The target was nitrogen regulatory protein P-II 1 from Aquificota.

Target sequence: MRMIIAYVNPEKVWDLKKKLFEIGAPGMSIDNFLGIGKPMAKYKEIMEKHGAIPKFFPKTRVEIVCEDEEVDEIVTAIVTTCKTGNYGDGKIFVLPVENAIRIRTGETGKDALR

Starting antibody Fv, numbered sequentially along each chain: VH: QVQLQQPGAELVKPGASVKLSCKASGYTFTSYIINWVKQRPGQGLEWIGNILPPSLSTNYNEKFKRKATLTVDTSSSTAYMQLSSLTSDDSAVYYCVRTKPLRHNDFYWGQGTLVTVSA VL: DIVMTQAAPSVSVTPGESVSISCRSSKSLVGILGTTMLYWFLQRPGQSPQLLIYRASNRYSGVPDRFSGSGSGTAFTLRISRVEAEDVGVYYCLQLLETPYTFGAGTKLELK

Computed backbone of the complex, before any changes:
Amino acid sequence: MRMIIAYVNPEKVWDLKKKLFEIGAPGMSIDNFLGIGKPMAKYKEIMEKHGAIPKFFPKTRVEIVCEDEEVDEIVTAIVTTCKTGNYGDGKIFVLPVENAIRIRTGETGKDALR
Amino acid sequence: QVQLQQPGAELVKPGASVKLSCKASGYTFTSYIINWVKQRPGQGLEWIGNILPPSLSTNYNEKFKRKATLTVDTSSSTAYMQLSSLTSDDSAVYYCVRTKPLRHNDFYWGQGTLVTVSA
Amino acid sequence: DIVMTQAAPSVSVTPGESVSISCRSSKSLVGILGTTMLYWFLQRPGQSPQLLIYRASNRYSGVPDRFSGSGSGTAFTLRISRVEAEDVGVYYCLQLLETPYTFGAGTKLELK
């Protein structure tokens, strides 16, 4: 099992939801997020050049837990839907999930994802 | 056992419509995608479109978007494809094909329905 | 639309020998994490197509080990060793990377 965490531009979320729905992706959770994409090591340089601390930018965080074999198609859907080629397109992280438990029934593992 | 039951043949007249059925059994109908594929006699395979039964979400090949309409009846575990305004070019075998979302290693083909469009 | 090309409409092979069937795609079929969305099917005379190879190189359950798939991004090969009479039919490649899903035109395998 894997967790996919994607930080995408909010204006792409509708198209992404539609695409994920069309391919039959498992359930997803979303959250509004504010982030800075520039490395902290460049923080001093940015202050000297621009006279201001970099802004936080809105991102939508999308979380999907899926089976290992499903990851690449979901990641590919996120990238192809959300990519513009410009700075600030976002990032995707793929994390191992040791276990999942359905609170109502106590079902574990992949059975809890159904 | 998994089965996708299709009628063997349909004889139809030019200009008419036909509704092809694909009755599923032996699995959870709402957990799988139903695809439709056309094969003209002695020719290759063309993907028409698919439907995901729980959401009724459909994807169509643009070539068939004005020709085919995909529906399901979840209470009978049956997928349907309606073909409209039939011409001789629509004479073909039509397959329904079950696939698992995101897991494209689980294909199950119906036996196909031969549609013959004849005056 | 992704165009799938099987350049050879047929191949002939002597029983017991090996044959390769080629398929090319108009764009890479590789997902962001390296999964190749290419599939091989066999349609025997009078039958529905059946899956042989999924994700370019994986044999489907029950497929003999004399079938193997290989390929890079846009160029793919199905190899059949020790060809038997039951292998006669039409072989199709299929891409499932993006809709519309598209098949190659097919390659008919014949015995000499």

All structures and binding effects described here were predicted by computation, and none was measured.

With the starting design as the baseline, light-chain T99F raised the predicted affinity for the target. T99, in CDR-L3, had made no stable contact, whereas the phenylalanine packed against target E22, near the end of a helix. A glutamate has a short hydrocarbon stretch behind its charged tip, and the larger ring probably helped by reaching and covering it. This candidate became the working design.

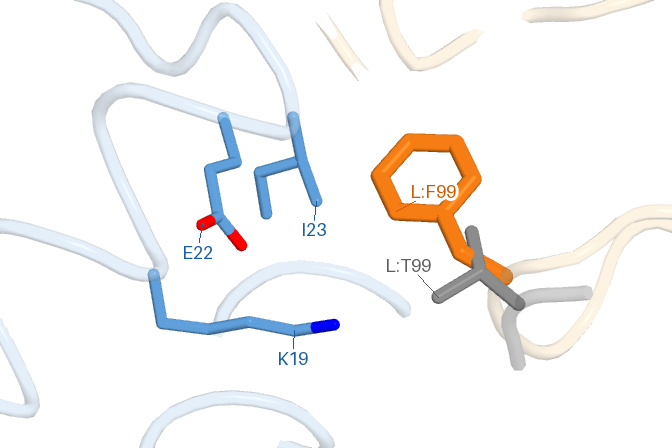
Light-chain T99F is shown with the old side chain in gray, the new one in orange, and target K19, E22 and I23 in blue. Throughout, dashed lines are the polar contacts of just the one model drawn; the text follows the consensus of the predictions, so the two can differ.

Predicted binding after light-chain L33Y was weaker. In CDR-L1, L33 had packed on target D72 and V75 and made a backbone hydrogen bond to D72. Tyrosine kept both D72 contacts but exchanged V75 for V71 and V94, and a salt bridge from heavy-chain R103 to target E70 disappeared. The compact leucine may have fitted the helix surface at V75 better than a long ring with a polar tip. L33 stayed.

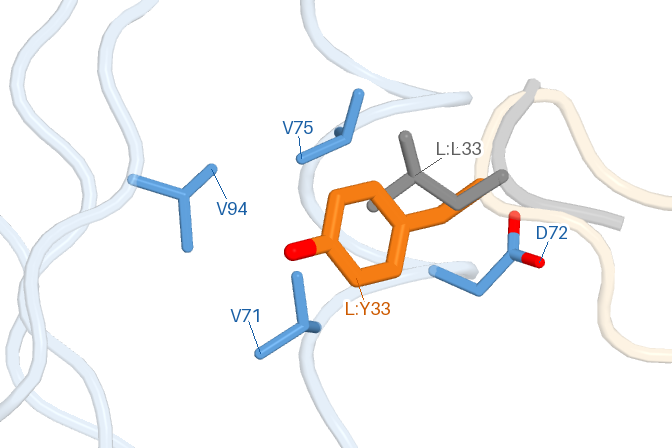
Light-chain L33Y is shown with target V71, D72, V75 and V94.

In simulations of the complex, the heavy-chain S55A variant bound about as favorably as the working design. S55, in CDR-H2, had rested against target F21. Alanine lost that contact, while nearby heavy-chain S57 gained a hydrogen bond to the F21 backbone. One light contact may simply have made up for the other, and the change was not kept.

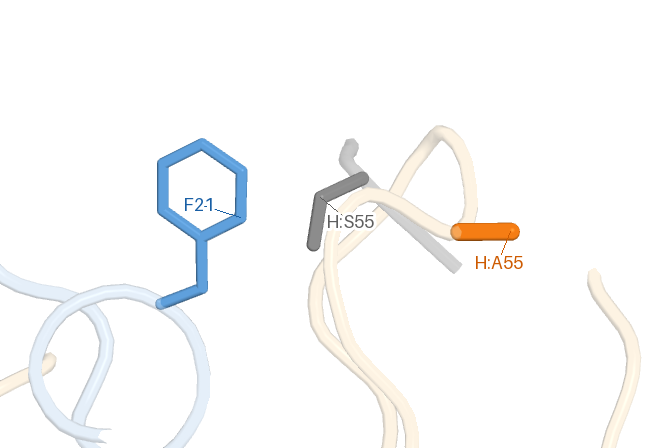
Heavy-chain S55A is shown with target F21.

Light-chain R55N left the predicted affinity near that of the working design. The arginine, in CDR-L2, had hydrogen-bonded to the backbone of target E69, while the shorter asparagine made no lasting contact. The salt bridge between heavy-chain R103 and target E70 was lost here too. Neither interaction seemed to contribute much at this stage, which also made that bridge an unlikely explanation for the L33Y result. R55 was retained.

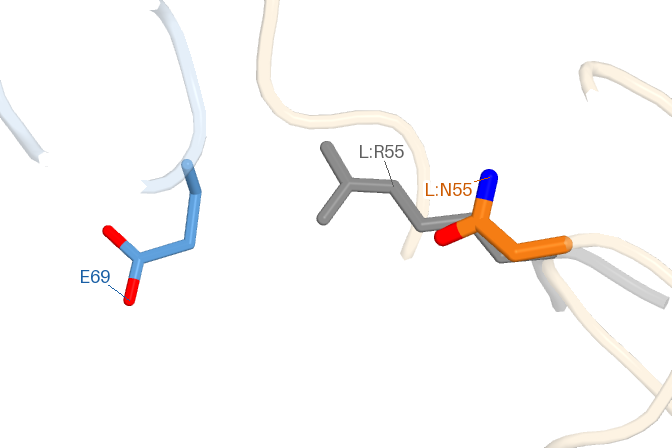
Light-chain R55N is shown with target E69.

Binding after heavy-chain R103Y was predicted to be stronger. In CDR-H3, R103 had formed salt bridges with target E67 and E70 and packed on E69, but it also lay close to the like charge of target R114. Tyrosine gave up the bridges, kept the E69 packing and added a backbone hydrogen bond to E73. Around it, light-chain M37 began to pack on target E73 and light-chain R55 formed a salt bridge with that residue, while heavy-chain H104 lost its hydrogen bond to it.

Exposed salt bridges often yield little, because both partners must shed water to form them. Relief of the repulsion from target R114 and a closer fit around E73 plausibly outweighed their loss. Y103 joined F99 in the working design.

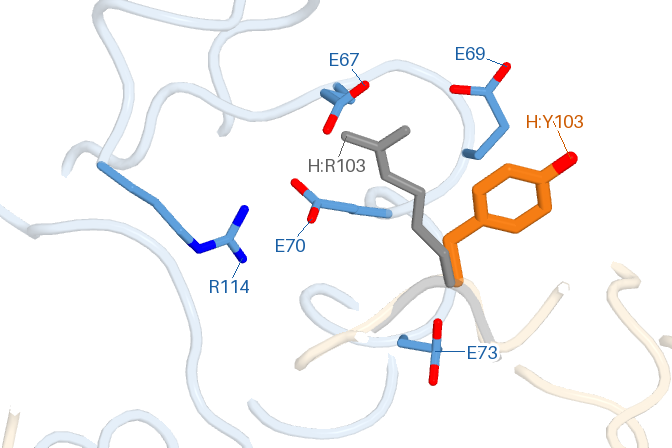
Heavy-chain R103Y is shown with target E67, E69, E70, E73 and R114.

The heavy-chain N59D variant bound far less favorably than the working design in simulations. N59, in CDR-H2, had packed on target E22 and hydrogen-bonded to its backbone. With aspartate, the complex could not be placed reliably, so its contacts were unknown. Chemistry suggested a cause: the change replaced an amide that can donate a hydrogen bond with a carboxylate that normally cannot, and put a negative charge beside a glutamate. N59 remained.

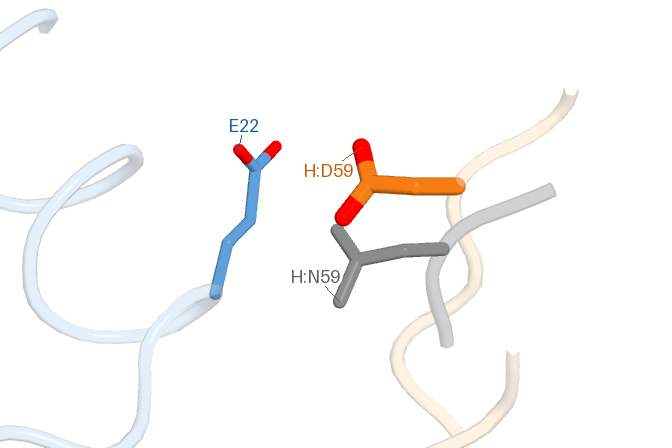
Heavy-chain N59D is shown with target E22.

Against the working design, heavy-chain P101L lowered the predicted affinity. P101, in CDR-H3, had touched target G24 and R114, and leucine kept only the R114 contact. G24 lies in a loop and has no side chain, so a compact proline could sit close against its backbone. Proline also restricts the shape of its own loop, and losing that restraint may have been the larger cost. The change was dropped.

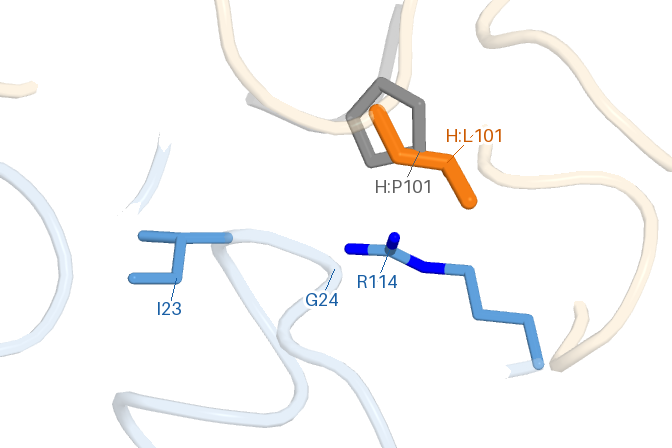
Heavy-chain P101L is shown with target I23, G24 and R114.

Computed binding after heavy-chain L102M was about the same. L102 reached from CDR-H3 into a patch formed by target I23, A25, E70, E73 and I74, where the loop and the acidic helix come together. Methionine kept all of these contacts and added G24. The site appeared to accept either medium-sized hydrophobic side chain, with the extra contact perhaps offset by the cost of ordering a more flexible one. The working design kept leucine.

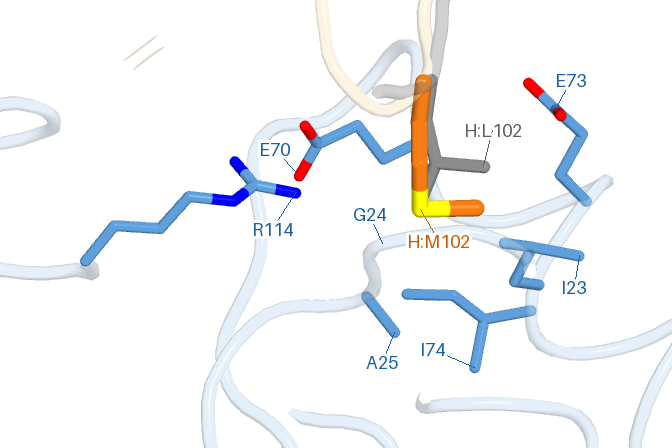
Heavy-chain L102M is shown with target I23, G24, A25, E70, E73, I74 and R114.

When modelled with the target, the heavy-chain L52Y variant bound roughly as well as the working design. L52, in CDR-H2, had only grazed target F21, E22, I23 and G24, and tyrosine settled against G24. There was evidently room for a ring, but it seemed to bury too little surface to matter. It was not carried forward.

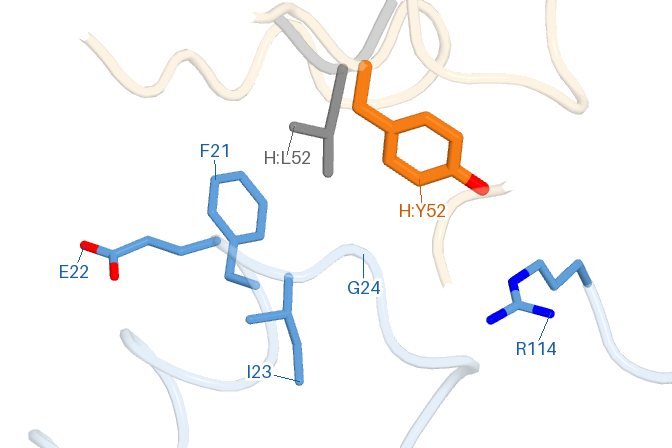
Heavy-chain L52Y is shown with target F21, E22, I23, G24 and R114.

Relative to the working design, light-chain G31L raised the predicted affinity. The CDR-L1 glycine had made only glancing contact with target D72 and T76. Leucine packed on both and on E73, spanning a turn of the helix. It probably filled a space that glycine had left open, covering the nonpolar parts of these polar residues. Heavy-chain N59 stopped packing on target E22, but the net effect was favorable and L31 entered the working design.

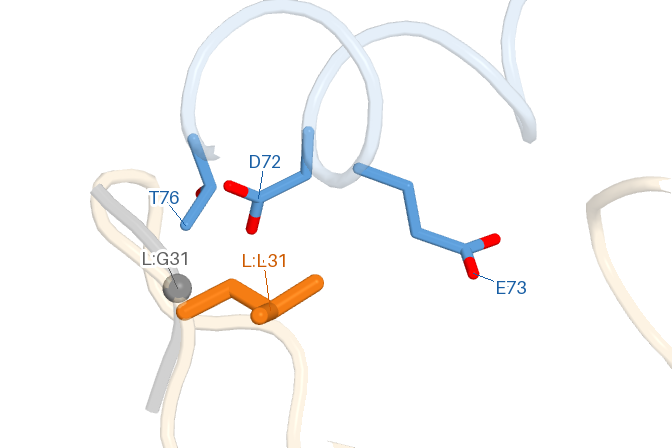
Light-chain G31L is shown with target D72, E73 and T76.

Predicted binding after heavy-chain S55A, now tried on the updated working design, was essentially unchanged. This time neither serine nor alanine held a contact with the target, although heavy-chain S57 came to pack on target F21. Together with the earlier candidate, this suggested that the serine hydroxyl mattered little. S55 stayed in place.

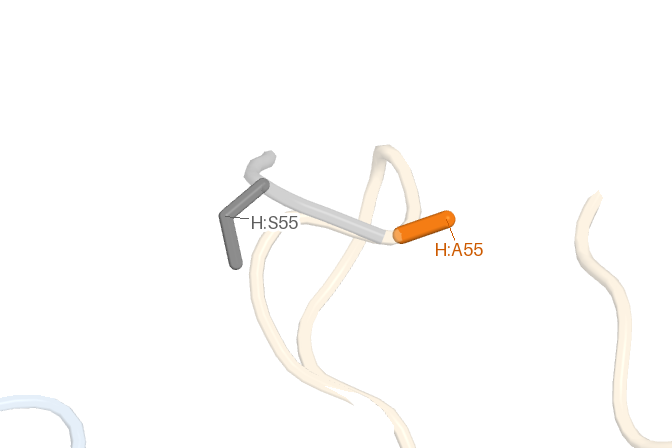
Heavy-chain S55A is shown with the previous binder laid onto the new pose and no target residue near enough to draw.

In simulations, the light-chain E98D variant bound about as favorably as the working design. Neither residue at this CDR-L3 position made a persistent contact with the target. Shortening the side chain while keeping its charge gave little reason to expect a difference, and E98 was retained.

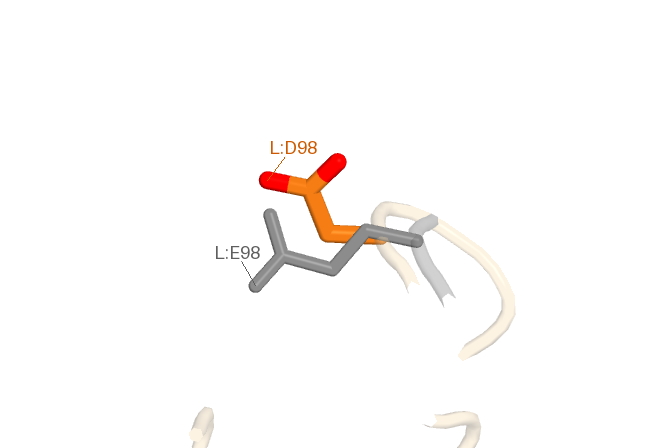
Light-chain E98D is shown with no target residue close enough to draw.

With the working design as the baseline, heavy-chain H104K increased the predicted affinity. The CDR-H3 histidine had by then regained its hydrogen bond to target E73, whereas lysine made no stable target contact. Elsewhere, heavy-chain S55 and S57 both came to pack on target F21. These contacts did not clearly explain the gain. A positive charge near such an acidic surface may have helped at a distance, or the binder may have settled slightly differently. K104 was carried forward.

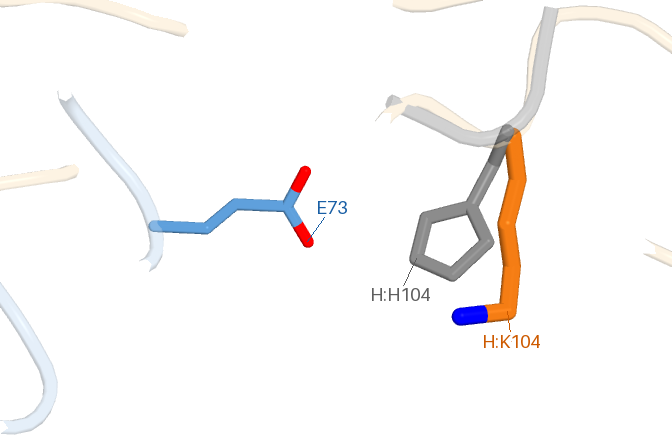
Heavy-chain H104K is shown with target E73.

Binding after heavy-chain P101L, repeated on this newer background, was again predicted to be weaker. Here both proline and leucine packed on target G24, so loss of that contact could not account for both results. The pair of candidates pointed instead to proline's shape or rigidity, which may have helped position the neighboring L102 and Y103. P101 was kept.

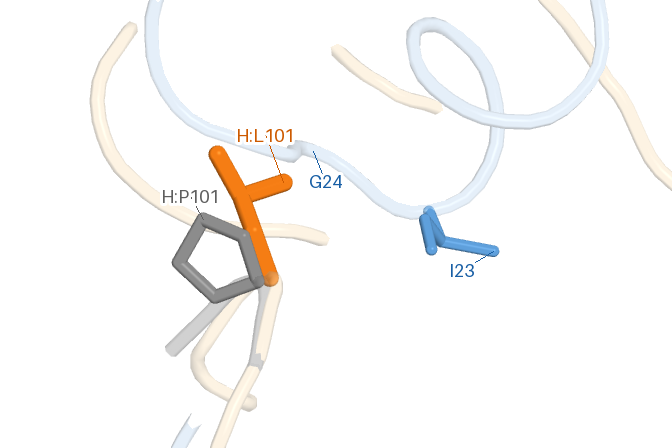
Heavy-chain P101L is shown with target I23 and G24.

In the modelled complex, the light-chain L31T variant bound far less favorably than the working design. Leucine had packed on target D72, E73 and T76, but threonine touched only D72, to which it also made a hydrogen bond. The damage spread to light-chain I32, which lost its backbone hydrogen bonds to target D72 and T76 and its packing on V75. Since I32 had made those contacts in the starting design with glycine beside it, smaller size alone was an unlikely cause. Threonine's branching close to the backbone, or its new hydrogen bond, may have pulled CDR-L1 out of position. L31 remained.

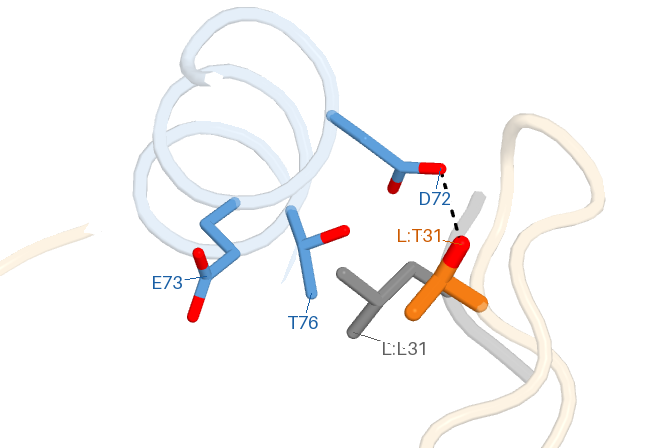
Light-chain L31T is shown with target D72, E73 and T76.

The best design overall carried heavy-chain R103Y and H104K with light-chain G31L and T99F. It was predicted to bind far better than the starting design, and its interface was modelled with confidence.

Final sequence: VH: QVQLQQPGAELVKPGASVKLSCKASGYTFTSYIINWVKQRPGQGLEWIGNILPPSLSTNYNEKFKRKATLTVDTSSSTAYMQLSSLTSDDSAVYYCVRTKPLYKNDFYWGQGTLVTVSA VL: DIVMTQAAPSVSVTPGESVSISCRSSKSLVLILGTTMLYWFLQRPGQSPQLLIYRASNRYSGVPDRFSGSGSGTAFTLRISRVEAEDVGVYYCLQLLEFPYTFGAGTKLELK

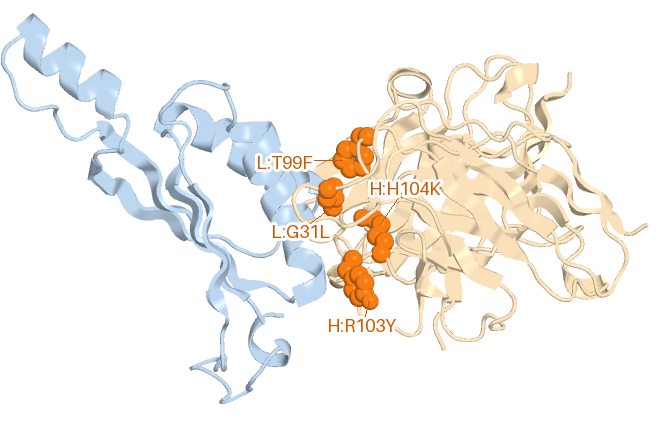
The whole final complex is shown with the target in pale blue, the binder in pale orange and the side chains that differ from the start as orange spheres.

Taken together, the predictions favored a binder that covered the target's acidic helix with hydrophobic side chains and hydrogen-bonded to it largely through the backbone. Target D72 was the main anchor, held by the backbone of light-chain I32, L33, G34 and T35. Leucines at light-chain 31 and 33 suited this helix, with I32 lying over target V75, T76 and V79. Light-chain M37 and R55 met target E73, although R55 was only tested before that salt bridge formed.

In the heavy chain, the models favored proline at 101 against target G24, leucine or methionine at 102 in the patch around I23, A25 and I74, and tyrosine at 103 on E69. The neutral amide of heavy-chain N59 suited the backbone of target E22. Heavy-chain K104 and light-chain F99 were also preferred, though neither held a steady target contact in the final model. Heavy-chain 52 and 55 and light-chain 98 tolerated the changes tried without benefit.

The predictions argued against a negative charge at heavy-chain 59, leucine in place of heavy-chain P101, tyrosine at light-chain 33 and threonine at light-chain 31. They also cautioned against choosing arginine at heavy-chain 103 just for its salt bridges, since target R114 lay nearby. On this surface, close packing and intact loop contacts were generally favored over an additional polar side-chain bond.